# Designing a minibinder against a bacterial STAS domain-containing protein

The target was a bacterial STAS domain-containing protein.

Target sequence: MEQQFTLTSEVRNDCLIITTTGYVNNVGGEKIAQEFSRHFEGGTKKVIVNLAQSKVVNSIGMSFLIDIVDQLNDVGGKMVFTDLDSAVDKMLSIMGLFQFAGKAKNVDDALASLASEK

Starting binder sequence: SSEEVDELVEEFQDIIDQLIDRIRRAGSSRGIRFFKALRSQGRNFPRDQADDVREYVEALRRILDDLPDDFNVWSLLVKVLSAVEAFYERIESR

Computed backbone of the complex, before any changes:
Amino acid sequence: MEQQFTLTSEVRNDCLIITTTGYVNNVGGEKIAQEFSRHFEGGTKKVIVNLAQSKVVNSIGMSFLIDIVDQLNDVGGKMVFTDLDSAVDKMLSIMGLFQFAGKAKNVDDALASLASEK
Amino acid sequence: SSEEVDELVEEFQDIIDQLIDRIRRAGSSRGIRFFKALRSQGRNFPRDQADDVREYVEALRRILDDLPDDFNVWSLLVKVLSAVEAFYERIESR
Repeated sequence: MEQQFTLTSEVRNDCLIITTTGYVNNVGGEKIAQEFSRHFEGGTKKVIVNLAQSKVVNSIGMSFLIDIVDQLNDVGGKMVFTDLDSAVDKMLSIMGLFQFAGKAKNVDDALASLASEK
Repeated sequence: SSEEVDELVEEFQDIIDQLIDRIRRAGSSRGIRFFKALRSQGRNFPRDQADDVREYVEALRRILDDLPDDFNVWSLLVKVLSAVEAFYERIESR
């Protein structure tokens, strides 16, 4: 099946919510990073990445996500991943990513989690 | 065996510590949070898949041993993530 990478974004409760569709590879990872950077420059410190329609994340795509998490942590911010496919969840878990990024079932849970952390 | 995996965990952690040291010696702190988090995942290695764990640890050792003095941290991160991806694929296929 052919699938073009796309993303949409919105801001709710001072959280940037990026929702992706398609493979998070070098192209997808870079597009996520570009969208993040525009908002990060504006002071955004809370980011939710909804991966419900992104079943595959390769190593290069992952490196962009890790860089974003690292940048957020440097300013006291946080990233939360939502709606993870089980394969993506397991890969992120093996890497230990959830020690410095969040995981939530869905966007509403992620918003609640980020509200408690300020 | 479980004992073999315990020894591999120790080697894994030593390799990661050396990678962190290399990053710090280069005057950077970039990626250290990731490597510390990765280090902690050694306790979750599957005890019934020692061959797969060994392949992963050996891949990381090669990355460390082959790391040039003027390495780029981004390039290092991508190589390590590729090794993690390969490990994930091996343990999921068994």

Every structure and every effect on binding described here was computed, and none was measured.

## The contact faces of helices 2 and 4

The first variant changed binder Ser40 to Asn in helix 2 and Trp74 to Gln in helix 4, and it ranked about level with the starting design, which remained the template. Asn40 lost the serine's hydrogen bond to target Gln99. Trp74 had rested against target Ser63, Phe64 and Asp67, whereas Gln74 hydrogen-bonded to that serine. Binder Glu85 also gained a hydrogen bond to target Ser59, so new polar contacts may have offset the losses.

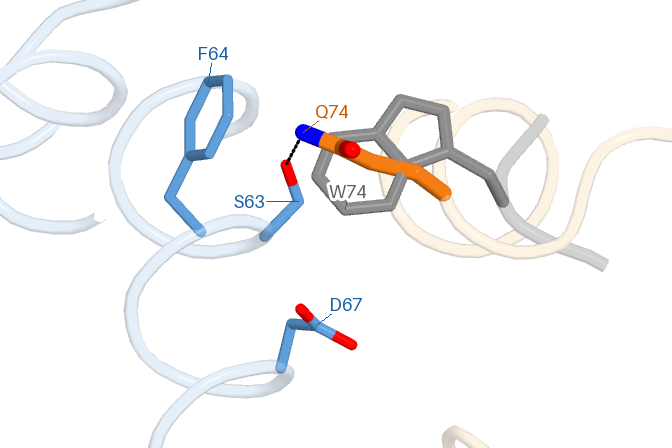
Binder Trp74 to Gln, with the old side chain in gray, the new one in orange, and target Ser63, Phe64 and Asp67 in blue. These views use one predicted model apiece and draw its polar contacts as dashes; some don't hold up in repeat predictions, and the text doesn't count them.

Changing Ala37 to Leu and Leu38 to Ile, both in helix 2, was predicted to make binding far worse. In the template, Ala37 lay against target Gly96 and Phe100, and Leu38 against target Met95. The variant could not be placed reliably on the target, so its contacts were unknown. Leucine may have been too large for the alanine's space, or the branching of isoleucine may have fitted poorly.

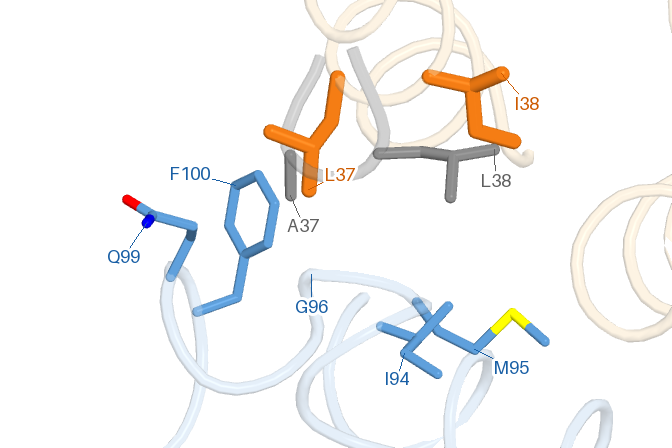
Binder Ala37 to Leu and Leu38 to Ile, near target Met95, Gly96 and Phe100.

Leu77 to Phe with Ile91 to Ser, both in helix 4, was computed to be roughly neutral and was not kept. Phe77 retained the leucine's contact with target Ser63 and also reached target Ile66. Ile91 had only grazed target Ile94, and Ser91 made no lasting contact. Either both changes mattered little or their effects cancelled.

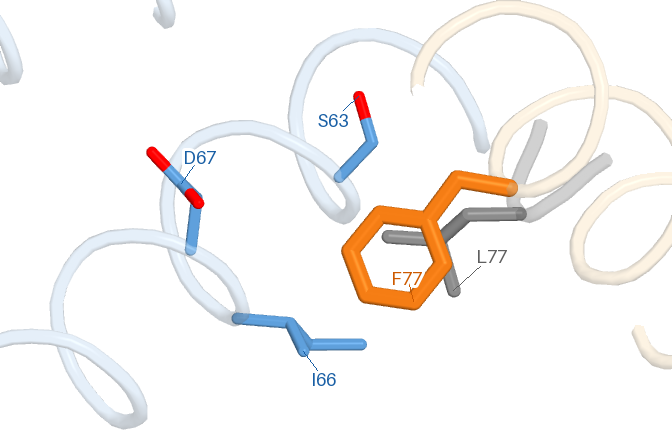
Binder Leu77 to Phe, beside target Ser63, Ile66 and Asp67.

## The hydrophobic patch around target Met95

A variant carrying Leu81 to Val and Glu92 to Gln in helix 4 outperformed the template in silico by a wide margin and replaced it. Leu81 had touched target Ser59, Met62, Ser63, Ile66 and Met95. The shorter valine gave up target Ser63 and Ile66, while binder Val84, a turn along the helix, gained target Met91 and Ile94. Gln92 lost the glutamate's salt bridge to target Lys90. A smaller residue at position 81 plausibly let the helix settle against the hydrophobic surface, although this pair of changes could not establish which was responsible.

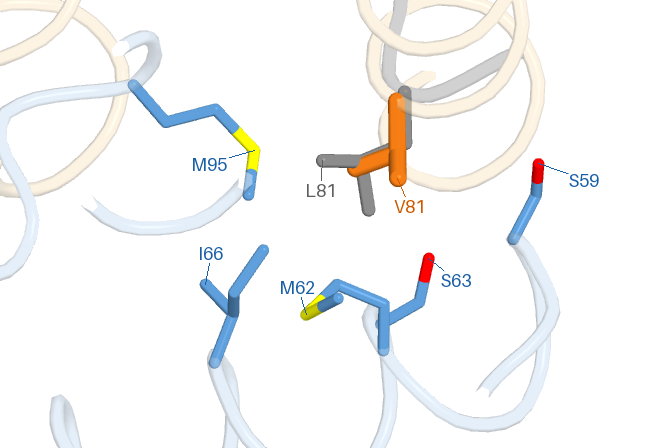
Binder Leu81 to Val, among target Ser59, Met62, Ser63, Ile66 and Met95.

Phe34 to Val in helix 2 left predicted binding about the same, and the template kept its phenylalanine. The ring had spanned target Ile66 and Met95, of which valine reached only the isoleucine. Binder Leu38, Ser40 and Gln41 also lost contacts. Gains elsewhere, including a hydrogen bond from the backbone of binder Gly31 to target Asp70, may have compensated.

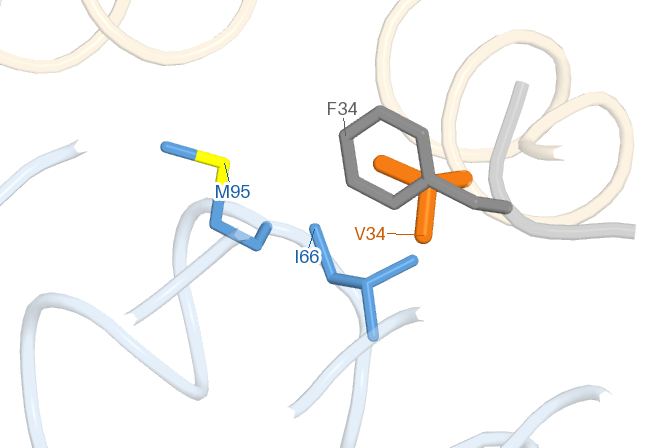
Binder Phe34 to Val, facing target Ile66 and Met95.

Val81 to Trp was computed to be strongly unfavorable. The indole kept the valine's partners, target Ser59, Met62 and Met95, and added target Met91. However, binder Ala37, Leu38 and Leu77 lost touch with target Phe100, Met95 and Ser63, respectively. Losses on both helices suggested that the bulky ring propped the surfaces apart.

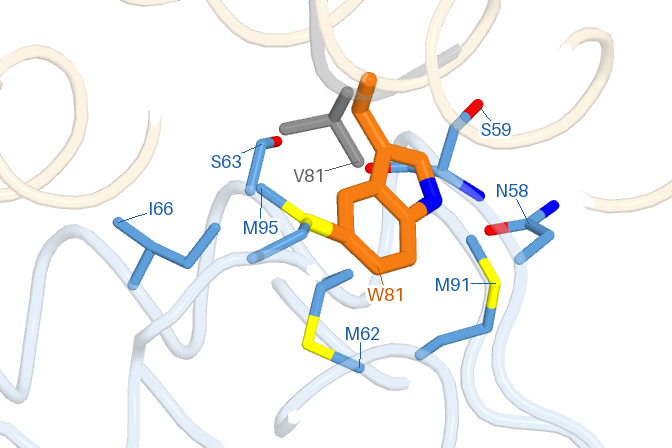
Binder Val81 to Trp, with target Ser59, Met62, Met91 and Met95 nearby.

Changing Val81 to Tyr ranked far below the template. Tyrosine met target Ile66 and Met95 but left target Ser59 and Met62. In helix 2, binder Arg33 parted from target Asn73, Leu38 from target Met95, and Ser40 from target Gln99. A rigid ring with a polar tip was probably hard to accommodate in this largely nonpolar site.

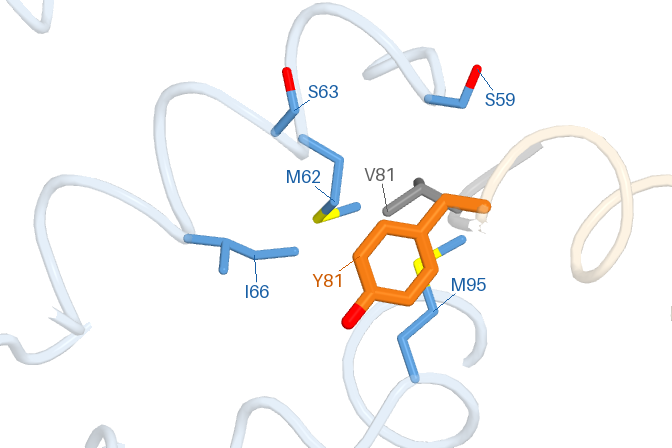
Binder Val81 to Tyr, shown with target Ser59, Met62, Ile66 and Met95.

Val81 to Met was expected to reduce affinity sharply. Methionine preserved the valine's contacts and extended to target Ile66, but binder Val84 lost target Ile94, and Arg33 lost its hydrogen bond to the backbone of target Asp70. Since methionine is flexible and nonpolar, its size seemed a likelier problem than its chemistry.

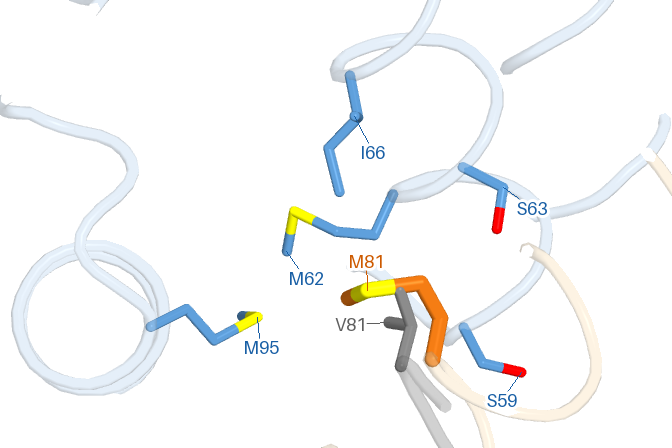
Binder Val81 to Met, next to target Ser59, Met62, Ile66 and Met95.

The combination of Val5 to Ile in helix 1 and Val81 to Leu underperformed the template in silico. Position 5 made no stable target contact with either side chain. Leu81 recovered target Ser63 and Ile66, but binder Val84 lost target Met91 and Ile94, and Tyr88 lost target Met91. This reversed the earlier packing shift with Gln92 still present, supporting the inference that a compact residue at position 81 let its neighbors reach the target.

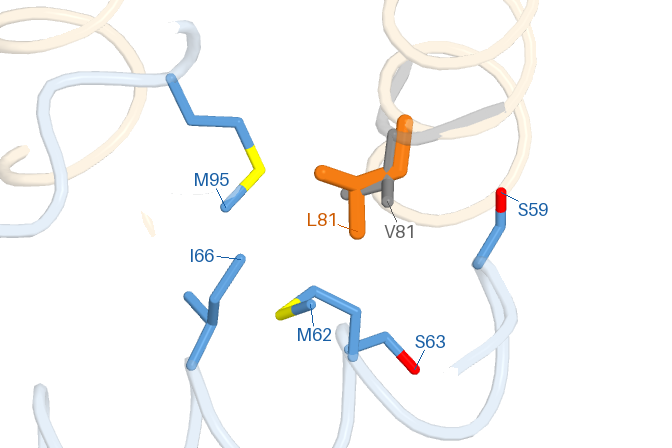
Binder Val81 to Leu, amid target Ser59, Met62, Ser63, Ile66 and Met95.

With Phe34 changed to Met and Ala37 to Ser, the binder was predicted to bind worse. Met34 held target Ile66 but not Met95. Ser37 hydrogen-bonded to target Gln99 in place of the alanine's contacts with target Gly96 and Phe100, while binder Ser40 lost its own bond to that glutamine. Leu38 also withdrew from target Met95. The new hydrogen bonds apparently did not repay the lost nonpolar packing, though neither change was tested alone.

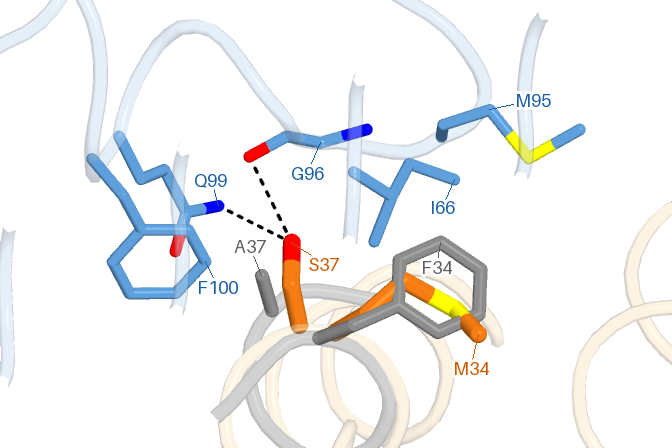
Binder Phe34 to Met and Ala37 to Ser, opposite target Ile66, Met95, Gly96, Gln99 and Phe100.

## The flanks and center of the helical interface

Tyr88 to Arg in helix 4 was expected to enhance affinity greatly, and this variant became the template. Arginine touched the same target residues as tyrosine: Ala87, Lys90, Met91 and Ile94. Nearby, binder Phe87 gained contact with target Ile94, and Gln92 with target Lys90. The flexible hydrocarbon stem of arginine may have let this end of the helix fit more closely. No new salt bridge appeared, and the contacts only partly explained so large an effect.

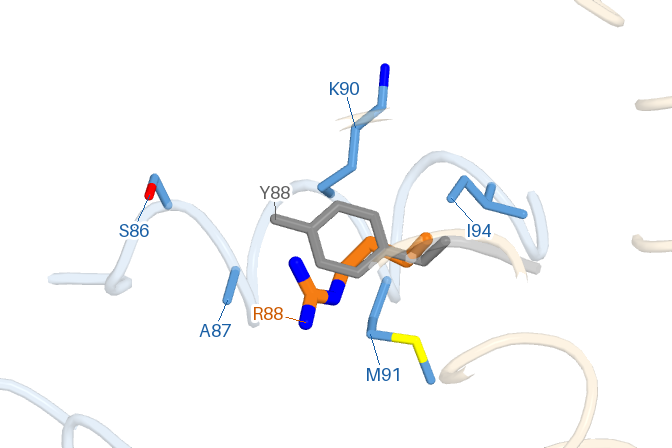
Binder Tyr88 to Arg, alongside target Ala87, Lys90, Met91 and Ile94.

Arg33 to Lys in helix 2, together with Phe87 to Ile in helix 4, ranked lower than the new template. Arg33 had formed salt bridges with target Asp70 and Asp74, bonded to the backbone of the former, and touched target Asn73 and Phe100. Lysine kept only the phenylalanine contact. Despite having the same charge, its amine cannot span several acceptors as a guanidinium group can. Ile87 also lost target Ile94, so either change could have contributed.

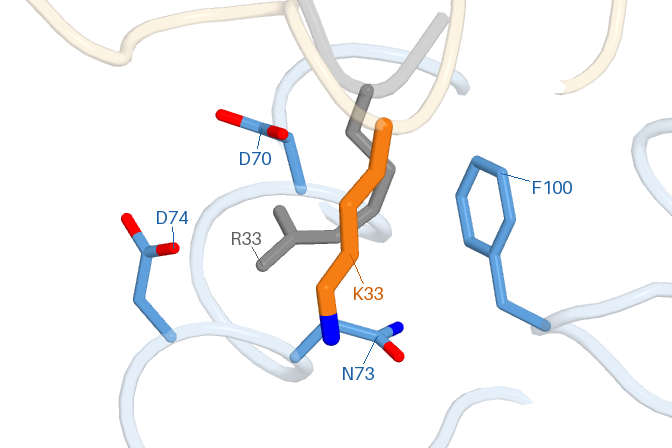
Binder Arg33 to Lys, near target Asp70, Asn73, Asp74 and Phe100.

A variant pairing Trp74 to Gln with Val78 to Ser in helix 4 was predicted to bind far worse. Gln74 stayed against target Ser63 and Phe64 and hydrogen-bonded to the serine, while Ser78 met target Ile60, which valine had only brushed. Farther along, binder Phe87, Arg88 and Gln92 each lost contact with a target partner. Gln74 had been tolerated in the first variant, which cast suspicion on Ser78, a polar replacement for a nonpolar residue. However, the template had also changed, so the cause remained uncertain.

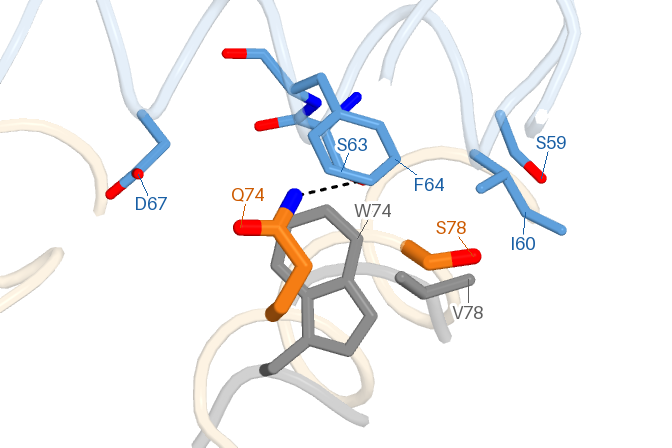
Binder Trp74 to Gln and Val78 to Ser, beside target Ser59, Ile60, Ser63 and Phe64.

Val81 to Trp, now made in the template containing Arg88, underperformed heavily in silico. Valine had fitted against target Ser59, Met62 and Met95, but the tryptophan variant gave no dependable model of the complex. The result was consistent with a site too small for an indole ring.

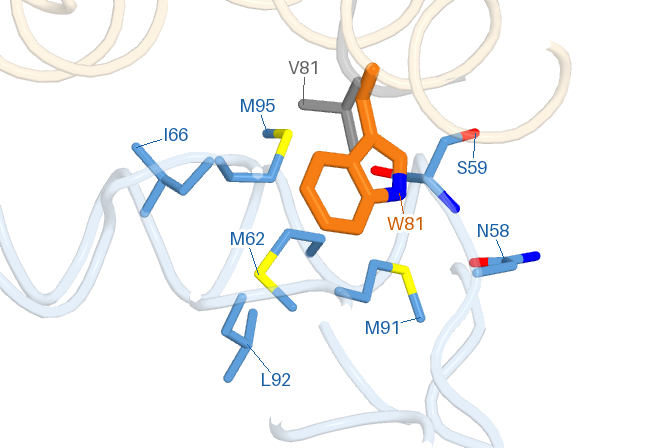
Binder Val81 to Trp, shown with target Ser59, Met62, Met91, Leu92 and Met95.

## The loop and the rim of the interface

Gly31 to Phe, in the loop before helix 2, was computed to be favorable and was carried into the template. Glycine had made only glancing contact with target Asp70. Phenylalanine lay against target Asp67 and Asp70, and its backbone hydrogen-bonded to the latter. The ring probably added contact area where glycine had no side chain to offer, showing how even an acidic surface might accept an aromatic neighbor.

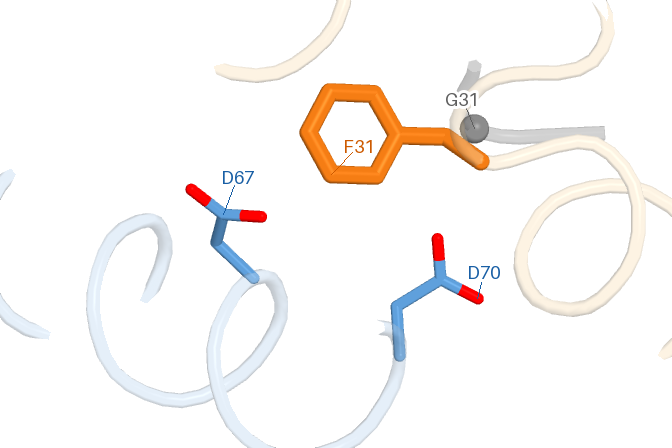
Binder Gly31 to Phe, next to target Asp67 and Asp70.

Changing Gln92 to Glu made no clear difference to the ranking, and glutamine was retained. Both side chains leaned on target Lys90, and the salt bridge of the starting design did not return. This indifference further suggested that Val81, more than Gln92, had driven the gain when the two arrived together.

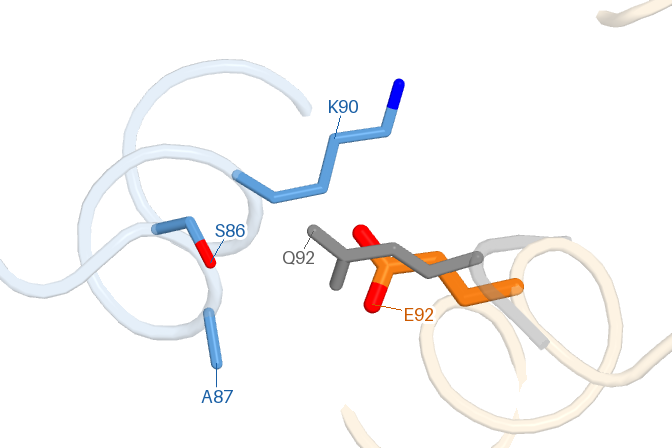
Binder Gln92 to Glu, near target Ser86, Ala87 and Lys90.

Ser82 to Tyr in helix 4 was expected to leave affinity essentially unchanged and was not adopted. The serine's hydrogen bond to target Ser59 gave way to a packing contact with the same residue, apparently an even trade.

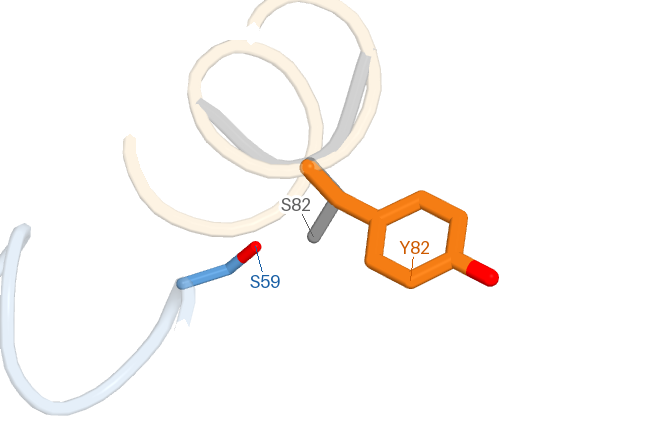
Binder Ser82 to Tyr, facing target Ser59.

Ile91 to Val performed on a par with the template in silico, so isoleucine stayed. Both side chains merely skimmed target Lys90 and Ile94, which likely explained why removing a methyl group mattered so little.

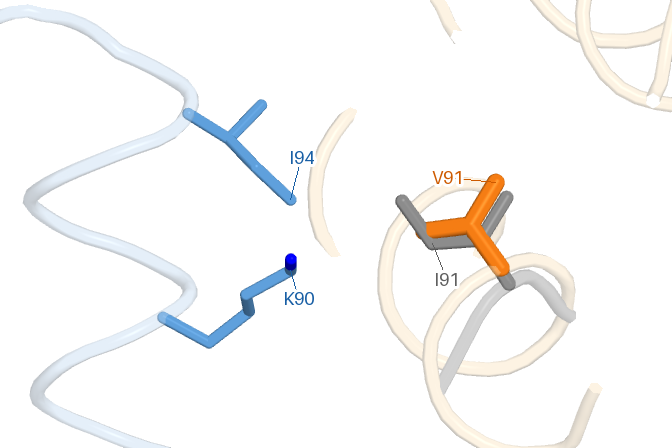
Binder Ile91 to Val, alongside target Lys90 and Ile94.

## The interface as a whole

The best design combined Gly31 to Phe, Leu81 to Val, Tyr88 to Arg and Glu92 to Gln. It ranked far higher than the starting design, and its interface was modelled with confidence.

Final binder sequence: SSEEVDELVEEFQDIIDQLIDRIRRAGSSRFIRFFKALRSQGRNFPRDQADDVREYVEALRRILDDLPDDFNVWSLLVKVVSAVEAFRERIQSR

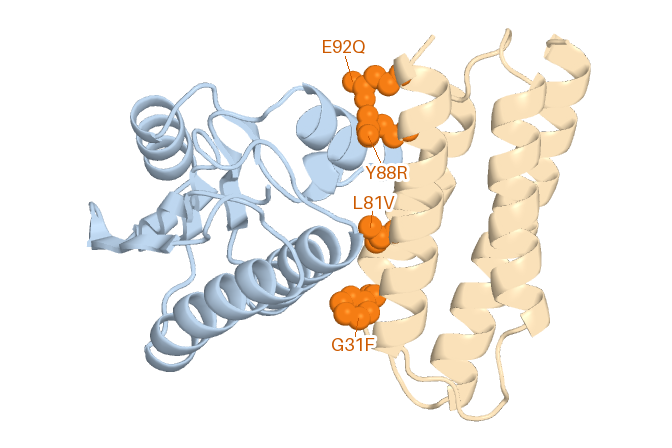
The final complex, with the target in pale blue, the binder in pale orange, and side chains that differ from the start as orange spheres.

The predictions favored a binder whose helices 2 and 4 fitted closely over the hydrophobic surface formed by target Met62, Ile66, Met91, Ile94 and Met95. The clearest preference was for compact valine at binder position 81, supported by nonpolar Phe34, Leu38, Leu77, Val84 and Phe87, with small Ala37 against target Gly96 and Phe100. Around this core, the models favored arginine over tyrosine at binder position 88 and phenylalanine over glycine at 31. The best design also kept Arg30 paired with target Asp67, and Arg33 with target Asp70 and Asp74. Binder positions 82, 91 and 92 tolerated the alternatives tried.

The predictions argued most firmly against enlarging binder position 81, even when the larger side chain touched more of the target. With less certainty, because the changes came in pairs, they also disfavored a bulky or polar residue at 37, serine at 78, and lysine at 33 alongside isoleucine at 87. In these models, the target was best served by side chains that fitted their own sites while leaving their neighbors' contacts intact.